# Designing a minibinder against a bacterial HNH endonuclease

The target is a bacterial HNH endonuclease, or possibly one domain of it.

Target sequence: MSELSWAELVRRVHERANLLCEYCQTSQRITGQAMHVDHIDPDGDDSLDNLCLSCSNCNMSKARATSAVDPETGERVSLFNPRTQNWSEYFEWMPDGIVLRGLTPVGRATIQRLKINRDRMLGTRANWVFFGLHPPK

The site brings together the target's Arg29 to Gln33 and its C-terminal stretch from Arg118 to Leu133, which offers arginines, polar groups and hydrophobic side chains. The binder has 80 residues and faces this surface with a loop around positions 30 to 34, helices 3 and 4, and the connection between those helices.

Starting binder: KLTKKEIIEKLKEHGFDVKIYLEDADDDDPSGYYKFSEDSDDFVFLLNLLNAIKNYYNKRGIVLSDEDKKFFKSLLKEFL

Modelled complex:
Amino acid sequence: MSELSWAELVRRVHERANLLCEYCQTSQRITGQAMHVDHIDPDGDDSLDNLCLSCSNCNMSKARATSAVDPETGERVSLFNPRTQNWSEYFEWMPDGIVLRGLTPVGRATIQRLKINRDRMLGTRANWVFFGLHPPK
Amino acid sequence: KLTKKEIIEKLKEHGFDVKIYLEDADDDDPSGYYKFSEDSDDFVFLLNLLNAIKNYYNKRGIVLSDEDKKFFKSLLKEFL
């Protein structure tokens, strides 16, 4: 049993993620909208090793999924795990800072499953880039 | 430390009357990230207004000038 309260776990998850969605890097600071503390494995425990920070779009799109199909290879692979995998090895922002590119099967499957490049988000990120607020450095 | 009132005044002095852009701002933001609330902190309020301005001009095919872009960034730097 964790010695930390749920409130303290939530605070640490937000601090650890620097208020960024750990999938698409949407910022709580610029949106002013609360992020979700998500279980990476929905059947796992409430430890910091199974928790991540996610925006509403990624949280709702992921739901309880832990795997998805890579659109390039057609293979089902695990979704990106922000606790065990380094973000920059799986994703990169395209030069315009608007489109997220998957560098691996896991990265591509995660982008597709979570719909990270939905048209609505492309327009939003284009505005953030115009104002110098995205991508995170 | 700009207040919401000062943000509106500075935008208007630079040629952006915010009332023009707010009429359809919520309908033009399908992401839901640019919702206006009087309870928003001042940085979020500013960014919501700038987004509304950018979207208004995008819909009309008008490219904002480099001087406008520098002005917007100068307002944002007040919070950074």
């Amino acid at each position: 049993m964790s010695e930390l309260s749920w409130a303290e776990l939530v605070r640490r998850v937000h601090e650890r993620a620097n208020l960024l969605c750990e999938y698409c890097q949407t910022s709580q600071r610029i949106t002013g909208q609360a992020m979700h503390v998500d279980h990476i494995d929905p059947d796992g425990d409430d430890s910091l090793d199974n928790l991540c920070l996610s925006c509403s779009n990624c949280n709702m799109s992921k739901a309880r999924a832990t795997s998805a199909v890579d659109p390039e290879t057609g293979e089902r692979v695990s979704l990106f795990n922000p606790r065990t995998q380094n973000w920059s090895e799986y994703f990169e922002w395209m030069p315009d800072g608007i489109v997220l590119r998957g560098l691996t099967p896991v990265g591509r499957a995660t982008i597709q499953r979570l719909k990270i490049n939905r048209d609505r988000m492309l327009g939003t990120r284009a505005n953030w880039v115009f104002f110098g607020l995205h991508p995170p450095k | 430390k700009l207040t919401k009132k000062e943000i509106i005044e500075k935008l208007k002095e630079h040629g952006f009357d915010v009332k023009i852009y707010l009429e359809d701002a919520d309908d033009d933001d399908p992401s839901g990230y640019y919702k206006f609330s009087e309870d928003s902190d001042d940085f979020v309020f500013l960014l919501n207004l700038l987004n509304a301005i950018k979207n208004y001009y995008n819909k009309r095919g008008i490219v904002l000038s480099d001087e406008d872009k520098k002005f917007f960034k100068s307002l944002l730097k007040e919070f950074l």

All structures and binding outcomes here are computational predictions, and none has been measured. Every substitution is in the binder, and each design is built on and compared with the best design so far.

## The binder loop and neighboring helices

The first design is Y33E/N51S. Binder Tyr33 lies against target Thr26, Thr31, Gln33, Met121 and Trp128, while binder Asn51 hydrogen-bonds to target Asn127. Predicted binding is essentially unchanged, so the starting design stays. Glu33 finds no stable partner, Ser51 only grazes the target, and binder residues 30 to 32 lose their contacts. A new hydrogen bond from binder Lys54 to target Asn127 may partly compensate.

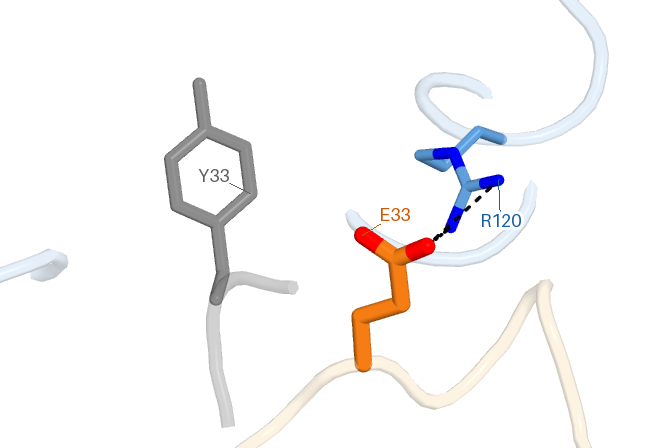
Y33E near target Arg120, with the old binder overlaid on the new pose; old side chains are gray, new ones orange and target residues blue. Each close-up shows one of several predicted models, with close polar atoms joined by dashes; the text goes by what most predictions agree on, which may be fewer bonds.

Next comes Y34W/F43M/L76A. Binder Tyr34 packs against and hydrogen-bonds to target Thr124 and Trp128, Phe43 rests on target Ile30 and Leu133, and Leu76 meets target Phe131. The combination is predicted to impair binding severely. No reliable complex emerges, so blame cannot be assigned, although losing a hydroxyl while trimming hydrophobic side chains could plausibly cost a good deal.

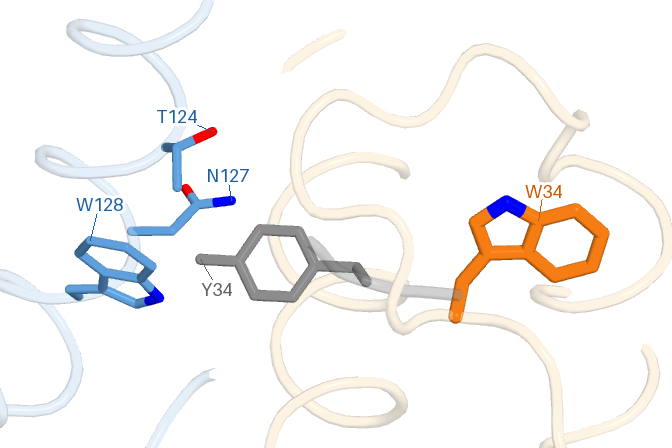
Y34W overlaid on the earlier pose, with target Thr124, Asn127 and Trp128.

S31T/N55S alters two hydrogen-bonding residues: binder Ser31 bonds to target Thr124, and Asn55, in helix 3, to target Asn127. The computed effect is unfavorable. Binder Thr31 merely packs against Thr124, and Ser55 seems too short to reach its partner. Binder Lys54 gains contacts with target Asn127 and Phe131, apparently not enough to compensate.

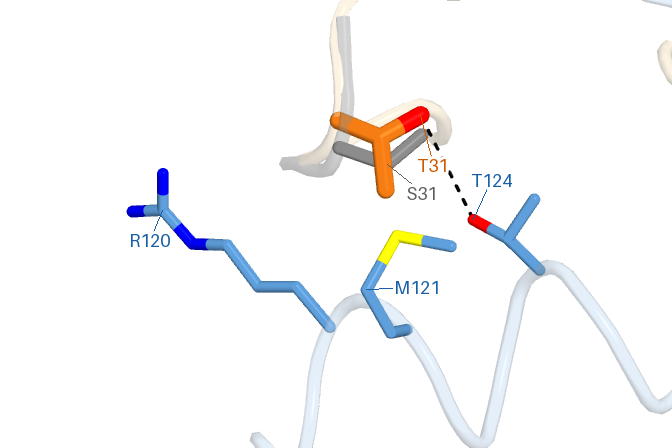
S31T beside target Arg120, Met121 and Thr124.

In G32E/K69L, binder Gly32 starts with a backbone hydrogen bond to target Gln33, and Lys69, in helix 4, lies on target Phe130. This pair is predicted to impair binding. Glu32 forms a salt bridge with target Arg118 and hydrogen bonds to Asn57 and Thr124, and Leu69 still reaches Phe130. However, binder Pro30, Ser31 and Tyr34 all lose contacts, so the new interactions may come at the expense of the loop's fit.

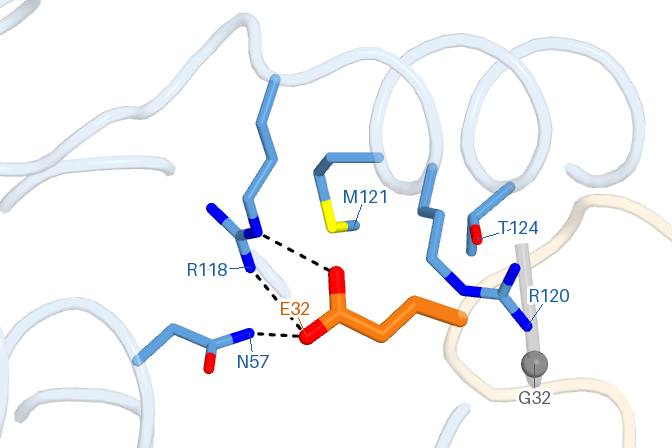
G32E with target Asn57, Arg118, Arg120, Met121 and Thr124, the old binder overlaid on the new pose.

G32S/Y33E/L47I replaces the same glycine, the broadly packed Tyr33, and Leu47, which sits in helix 3 against target Ile30, Phe131 and Leu133. Together they are computed to be strongly unfavorable, and the binder cannot be placed with confidence. Y33E was tolerated earlier, which casts suspicion on its companions or on the combination.

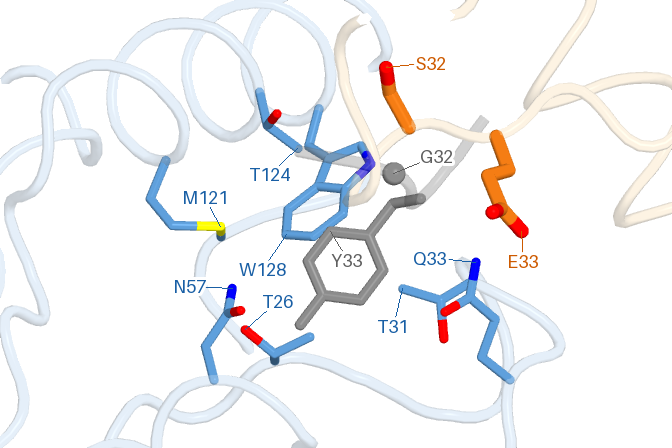
Y33E and G32S overlaid on the earlier pose, with target residues including Gln33, Met121 and Trp128.

## Helix 3 and the hydrophobic patch

P30L/V44Q/L76A changes binder Pro30, on target Arg120; Val44, on target Thr31; and Leu76, on target Phe131. The prediction is that binding is greatly impaired, with no dependable pose. This design shares L76A with another heavy loss, hinting that the leucine helps cover Phe131, though neither design isolates it.

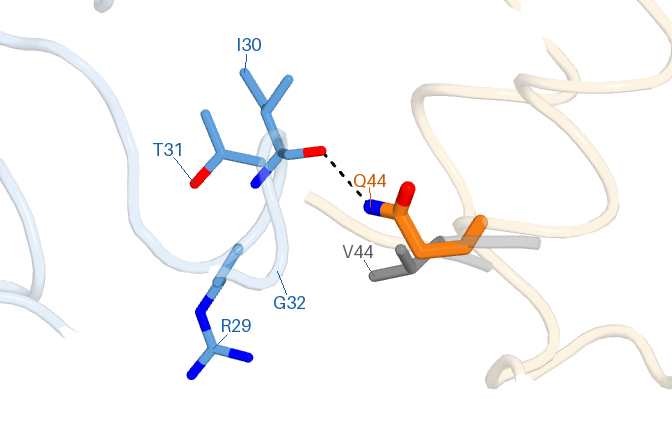
V44Q facing target Arg29, Ile30, Thr31 and Gly32.

V44T/L50F/F72L again replaces the valine on target Thr31, along with binder Leu50, which touches target Phe131, and Phe72, which touches both Phe130 and Phe131. These substitutions are computed to be highly unfavorable, and the placement is uncertain. Exchanging leucine and phenylalanine keeps the surface greasy but changes its shape, which may matter around the target's rigid rings.

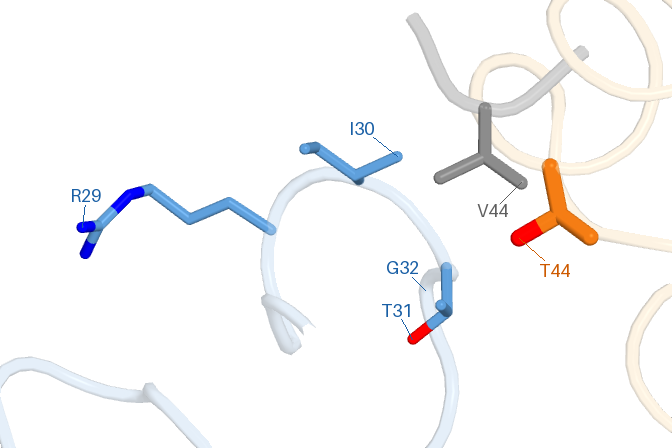
V44T alongside target residues Arg29 to Gly32.

With S31T/K35P/L47V, the binder changes its serine bonded to target Thr124, a loop lysine with no stable target contact, and the leucine on target Ile30, Phe131 and Leu133. The trio is predicted to improve binding and becomes the best design so far. Val47 retains only Leu133, which binder Leu76 now also reaches. Binder Thr31 barely meets the target, Pro35 has no steady partner, and both loop tyrosines lose contacts. The contacts do not explain the gain; proline may stiffen the loop, or valine may let the helices settle differently.

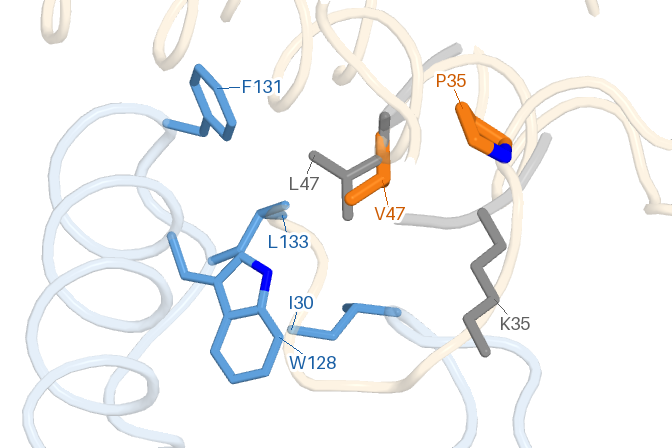
L47V and K35P, with target Ile30, Trp128, Phe131 and Leu133.

On this new background, G32V/V47T/L50T replaces binder Gly32, now just brushing target Gln33, and the residues against target Leu133 and Phe131. The computed result is very unfavorable, with no trustworthy pose. Hydroxyls are probably costly to bury against this hydrophobic patch, and valine may restrict a backbone that glycine left flexible.

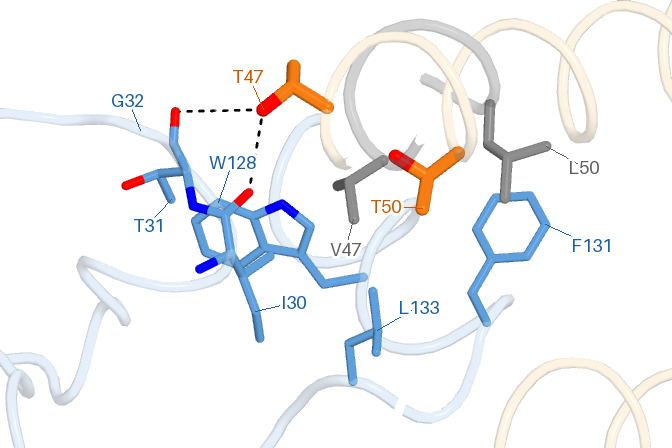
V47T and L50T near target Ile30, Trp128, Phe131 and Leu133.

D27F/L50M/K54L involves binder Asp27, a loop residue without steady contact; Leu50, on target Phe131; and Lys54, lying along target Asn127, Phe130 and Phe131. It is predicted to impair binding. Phe27 finds no partner, Met50 keeps Phe131, and Leu54 misses Phe130. Despite gains elsewhere, including a salt bridge from binder Asp26 to target Arg120, binder Leu64 and Phe72 lose their aromatic partners. Poorer coverage of the target's rings is a likely cause.

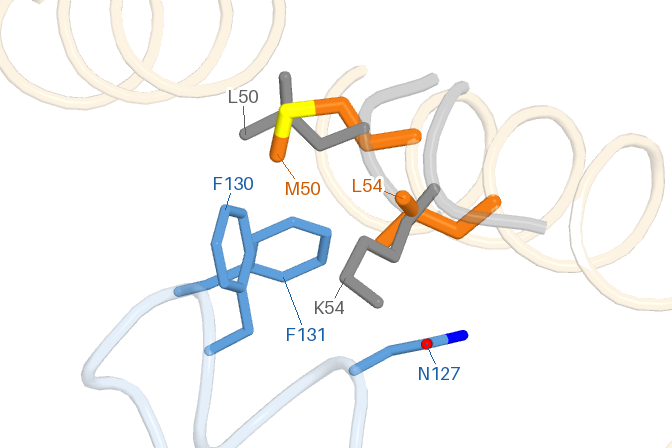
K54L and L50M beside target Asn127, Phe130 and Phe131.

## Around target Asn127 and Phe130

T31Q/K69L replaces binder Thr31, which skims target Gln33, and the lysine on target Phe130. The pair is computed to be unfavorable. Binder Gln31 scarcely reaches target Arg120, and although Leu69 touches both phenylalanines, binder Phe72 loses Phe130 and Pro30 loses Arg120. Both designs containing K69L fare worse, suggesting that extra hydrophobicity here is no substitute for lysine's long, flexible chain.

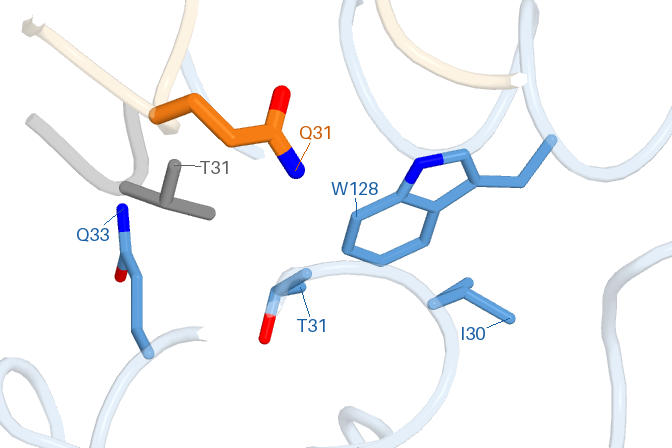
T31Q with target Ile30, Thr31, Gln33 and Trp128.

L50Y/N58S changes the leucine on target Phe131 and binder Asn58, which only grazes target Asn127. Here the substitutions are predicted to impair binding sharply, leaving no credible pose. Because Asn58 makes so little contact, crowding by the tyrosine is the likelier explanation, consistent with the earlier design carrying Phe50.

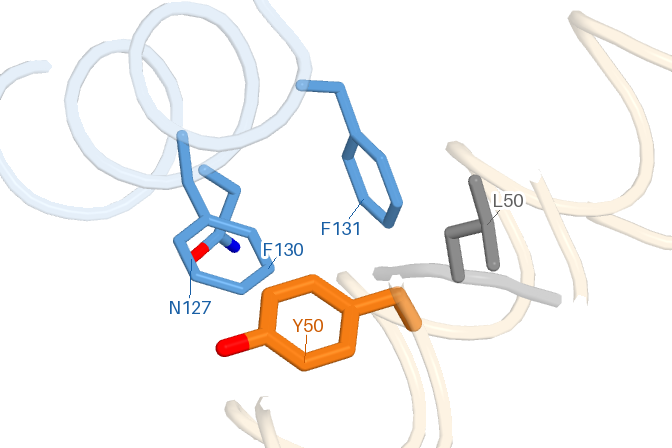
L50Y near target Asn127, Phe130 and Phe131.

V44L/V47Y enlarges two valines in helix 3, which at this stage pack against target Gly32 and Leu133, respectively. The change is computed to be markedly unfavorable. The binder adopts a different pose, with Leu44 lacking steady contact and Tyr47 hydrogen-bonding to target Thr124 and Asn127. The larger side chains probably do not fit the original arrangement.

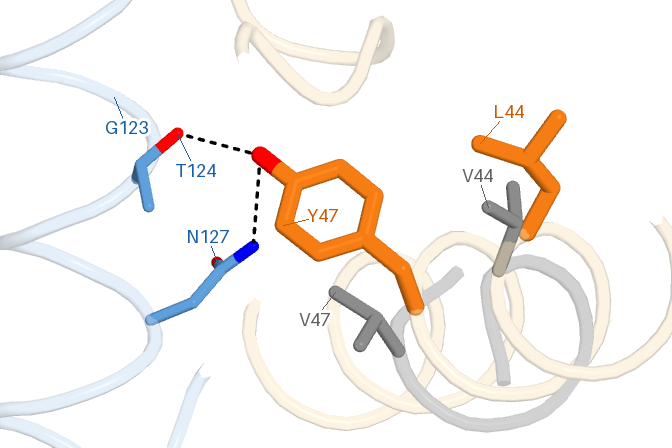
V47Y and V44L with target Gly123, Thr124 and Asn127, the old binder overlaid on the new pose.

## The loop and the target's arginines

Y33E/N51S returns, now on the background carrying S31T/K35P/L47V. Binder Tyr33 here packs only against target Gln33, and Asn51 still bonds to target Asn127. This time the pair is predicted to improve binding, and it is carried forward in the best design so far. Glu33 forms salt bridges with target Arg118 and Arg120, packs against Met121 and Thr124, and makes a backbone hydrogen bond to Thr124. Binder Gly32 bonds to Arg120 and Tyr34 gains packing, while Ser51 hardly touches the target. The earlier substitutions may have repositioned the loop, leaving tyrosine less to do and bringing glutamate within reach of the positive charges.

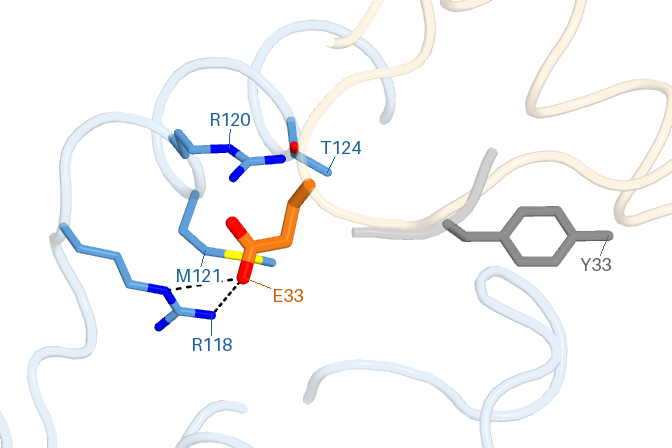
Y33E with target Arg118, Arg120, Met121 and Thr124, the old binder overlaid on the new pose.

P30S/G32E/V44A alters binder Pro30, now without steady contact; Gly32, bonded through its backbone to target Arg120; and Val44, against target Thr31 and Gly32. The computed effect is about neutral, and the substitutions are not kept. Ser30 takes up a backbone bond to Arg120, while Glu32 and Ala44 touch the target only lightly. Binder Glu33 loses its Arg120 salt bridge and its Thr124 contacts, so the added acid seems to reshuffle the interactions without net gain.

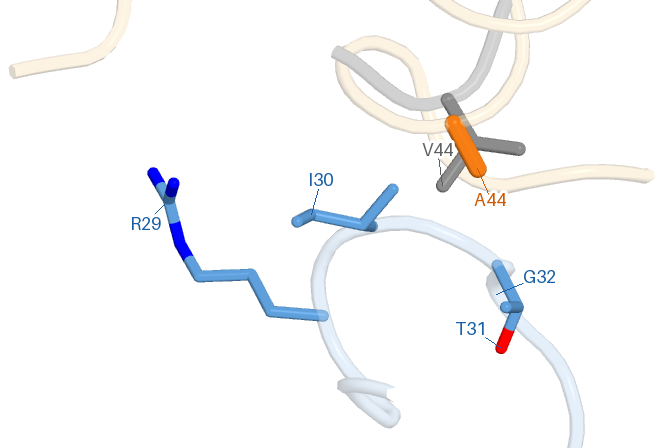
V44A opposite target Arg29, Ile30, Thr31 and Gly32.

## Helix 4 and the target's phenylalanines

L64K/F72V/K73R changes binder Leu64, in the connecting loop against target Phe130; Phe72, on both phenylalanines; and Lys73, on target Phe131. It is predicted to impair binding substantially. In an altered pose, Lys64 still meets Phe130, Val72 reaches only Phe131, and Arg73 bonds to the Phe131 backbone and packs on target Leu133. Valine is probably too small to span both rings, and the added charge at 64 may contribute.

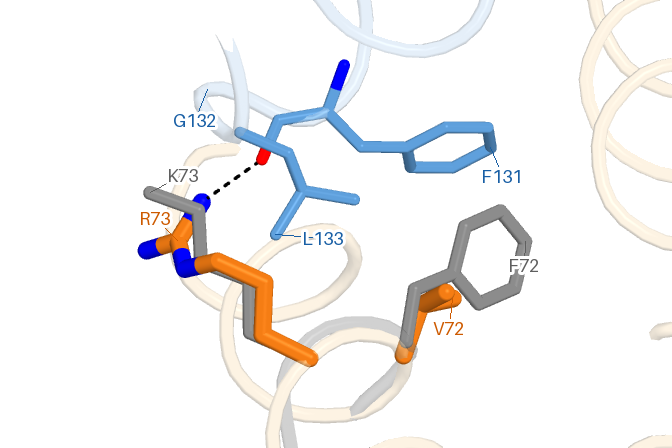
K73R and F72V with target Phe131, Gly132 and Leu133, the old binder overlaid on the new pose.

L50F/K54G/K69A replaces binder Leu50, on target Phe131; Lys54, on target Asn127 and Phe130; and Lys69, also on Phe130. The outcome is computed to be strongly unfavorable. Phe50 and Ala69 keep their partners, but Gly54 barely reaches Asn127 and binder Leu76 loses Phe131. Removing the lysine chains likely uncovers Phe130, while glycine may destabilize helix 3 and Phe50 may crowd its neighbors.

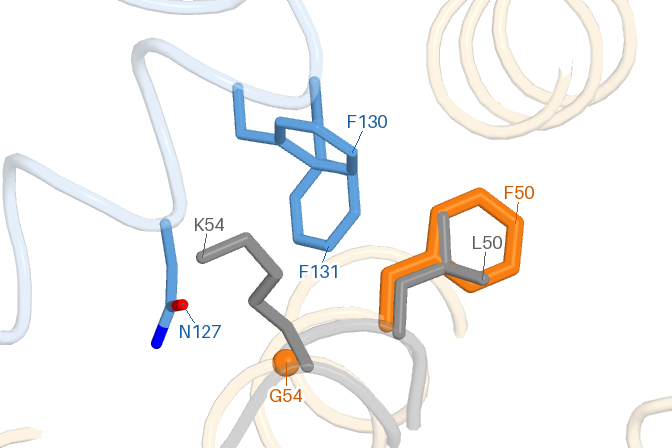
K54G and L50F beside target Asn127, Phe130 and Phe131.

## What the target wants

The best design overall carries S31T/Y33E/K35P/L47V/N51S. It is predicted to bind far better than the starting design, with a confidently modelled interface.

Final binder: KLTKKEIIEKLKEHGFDVKIYLEDADDDDPTGEYPFSEDSDDFVFLVNLLSAIKNYYNKRGIVLSDEDKKFFKSLLKEFL

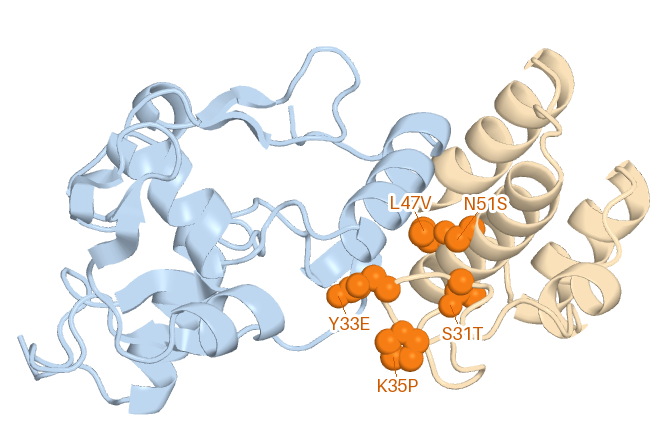
The final complex, with the target pale blue, the binder pale orange and side chains that differ from the start as orange spheres.

The predictions favor close coverage of target Phe130, Phe131 and Leu133. In the binder, that means leucines at 50, 64 and 76, phenylalanine at 72, and long lysine chains at 54, 69 and 73. Binder Phe43 and the compact valines at 44 and 47 extend the packing from Leu133 to target residues 29 to 32, and binder Asn55 supplies a hydrogen bond to target Asn127.

At the charged edge, they favor well-placed acids: binder Glu33 pairs with target Arg118 and Arg120, and Asp29 with Arg120. Binder Gly32 contributes a backbone bond and Tyr34 provides broad aromatic packing. The Y33E/N51S pair helps only on the background with S31T/K35P/L47V, so charge seems to pay off only when the loop presents it suitably.

The predictions argue against aromatic or polar residues at binder positions 47 and 50, smaller side chains at 54, 72 and 76, and leucine or alanine at 69. Since every substitution came with others, these preferences are inferences from combinations.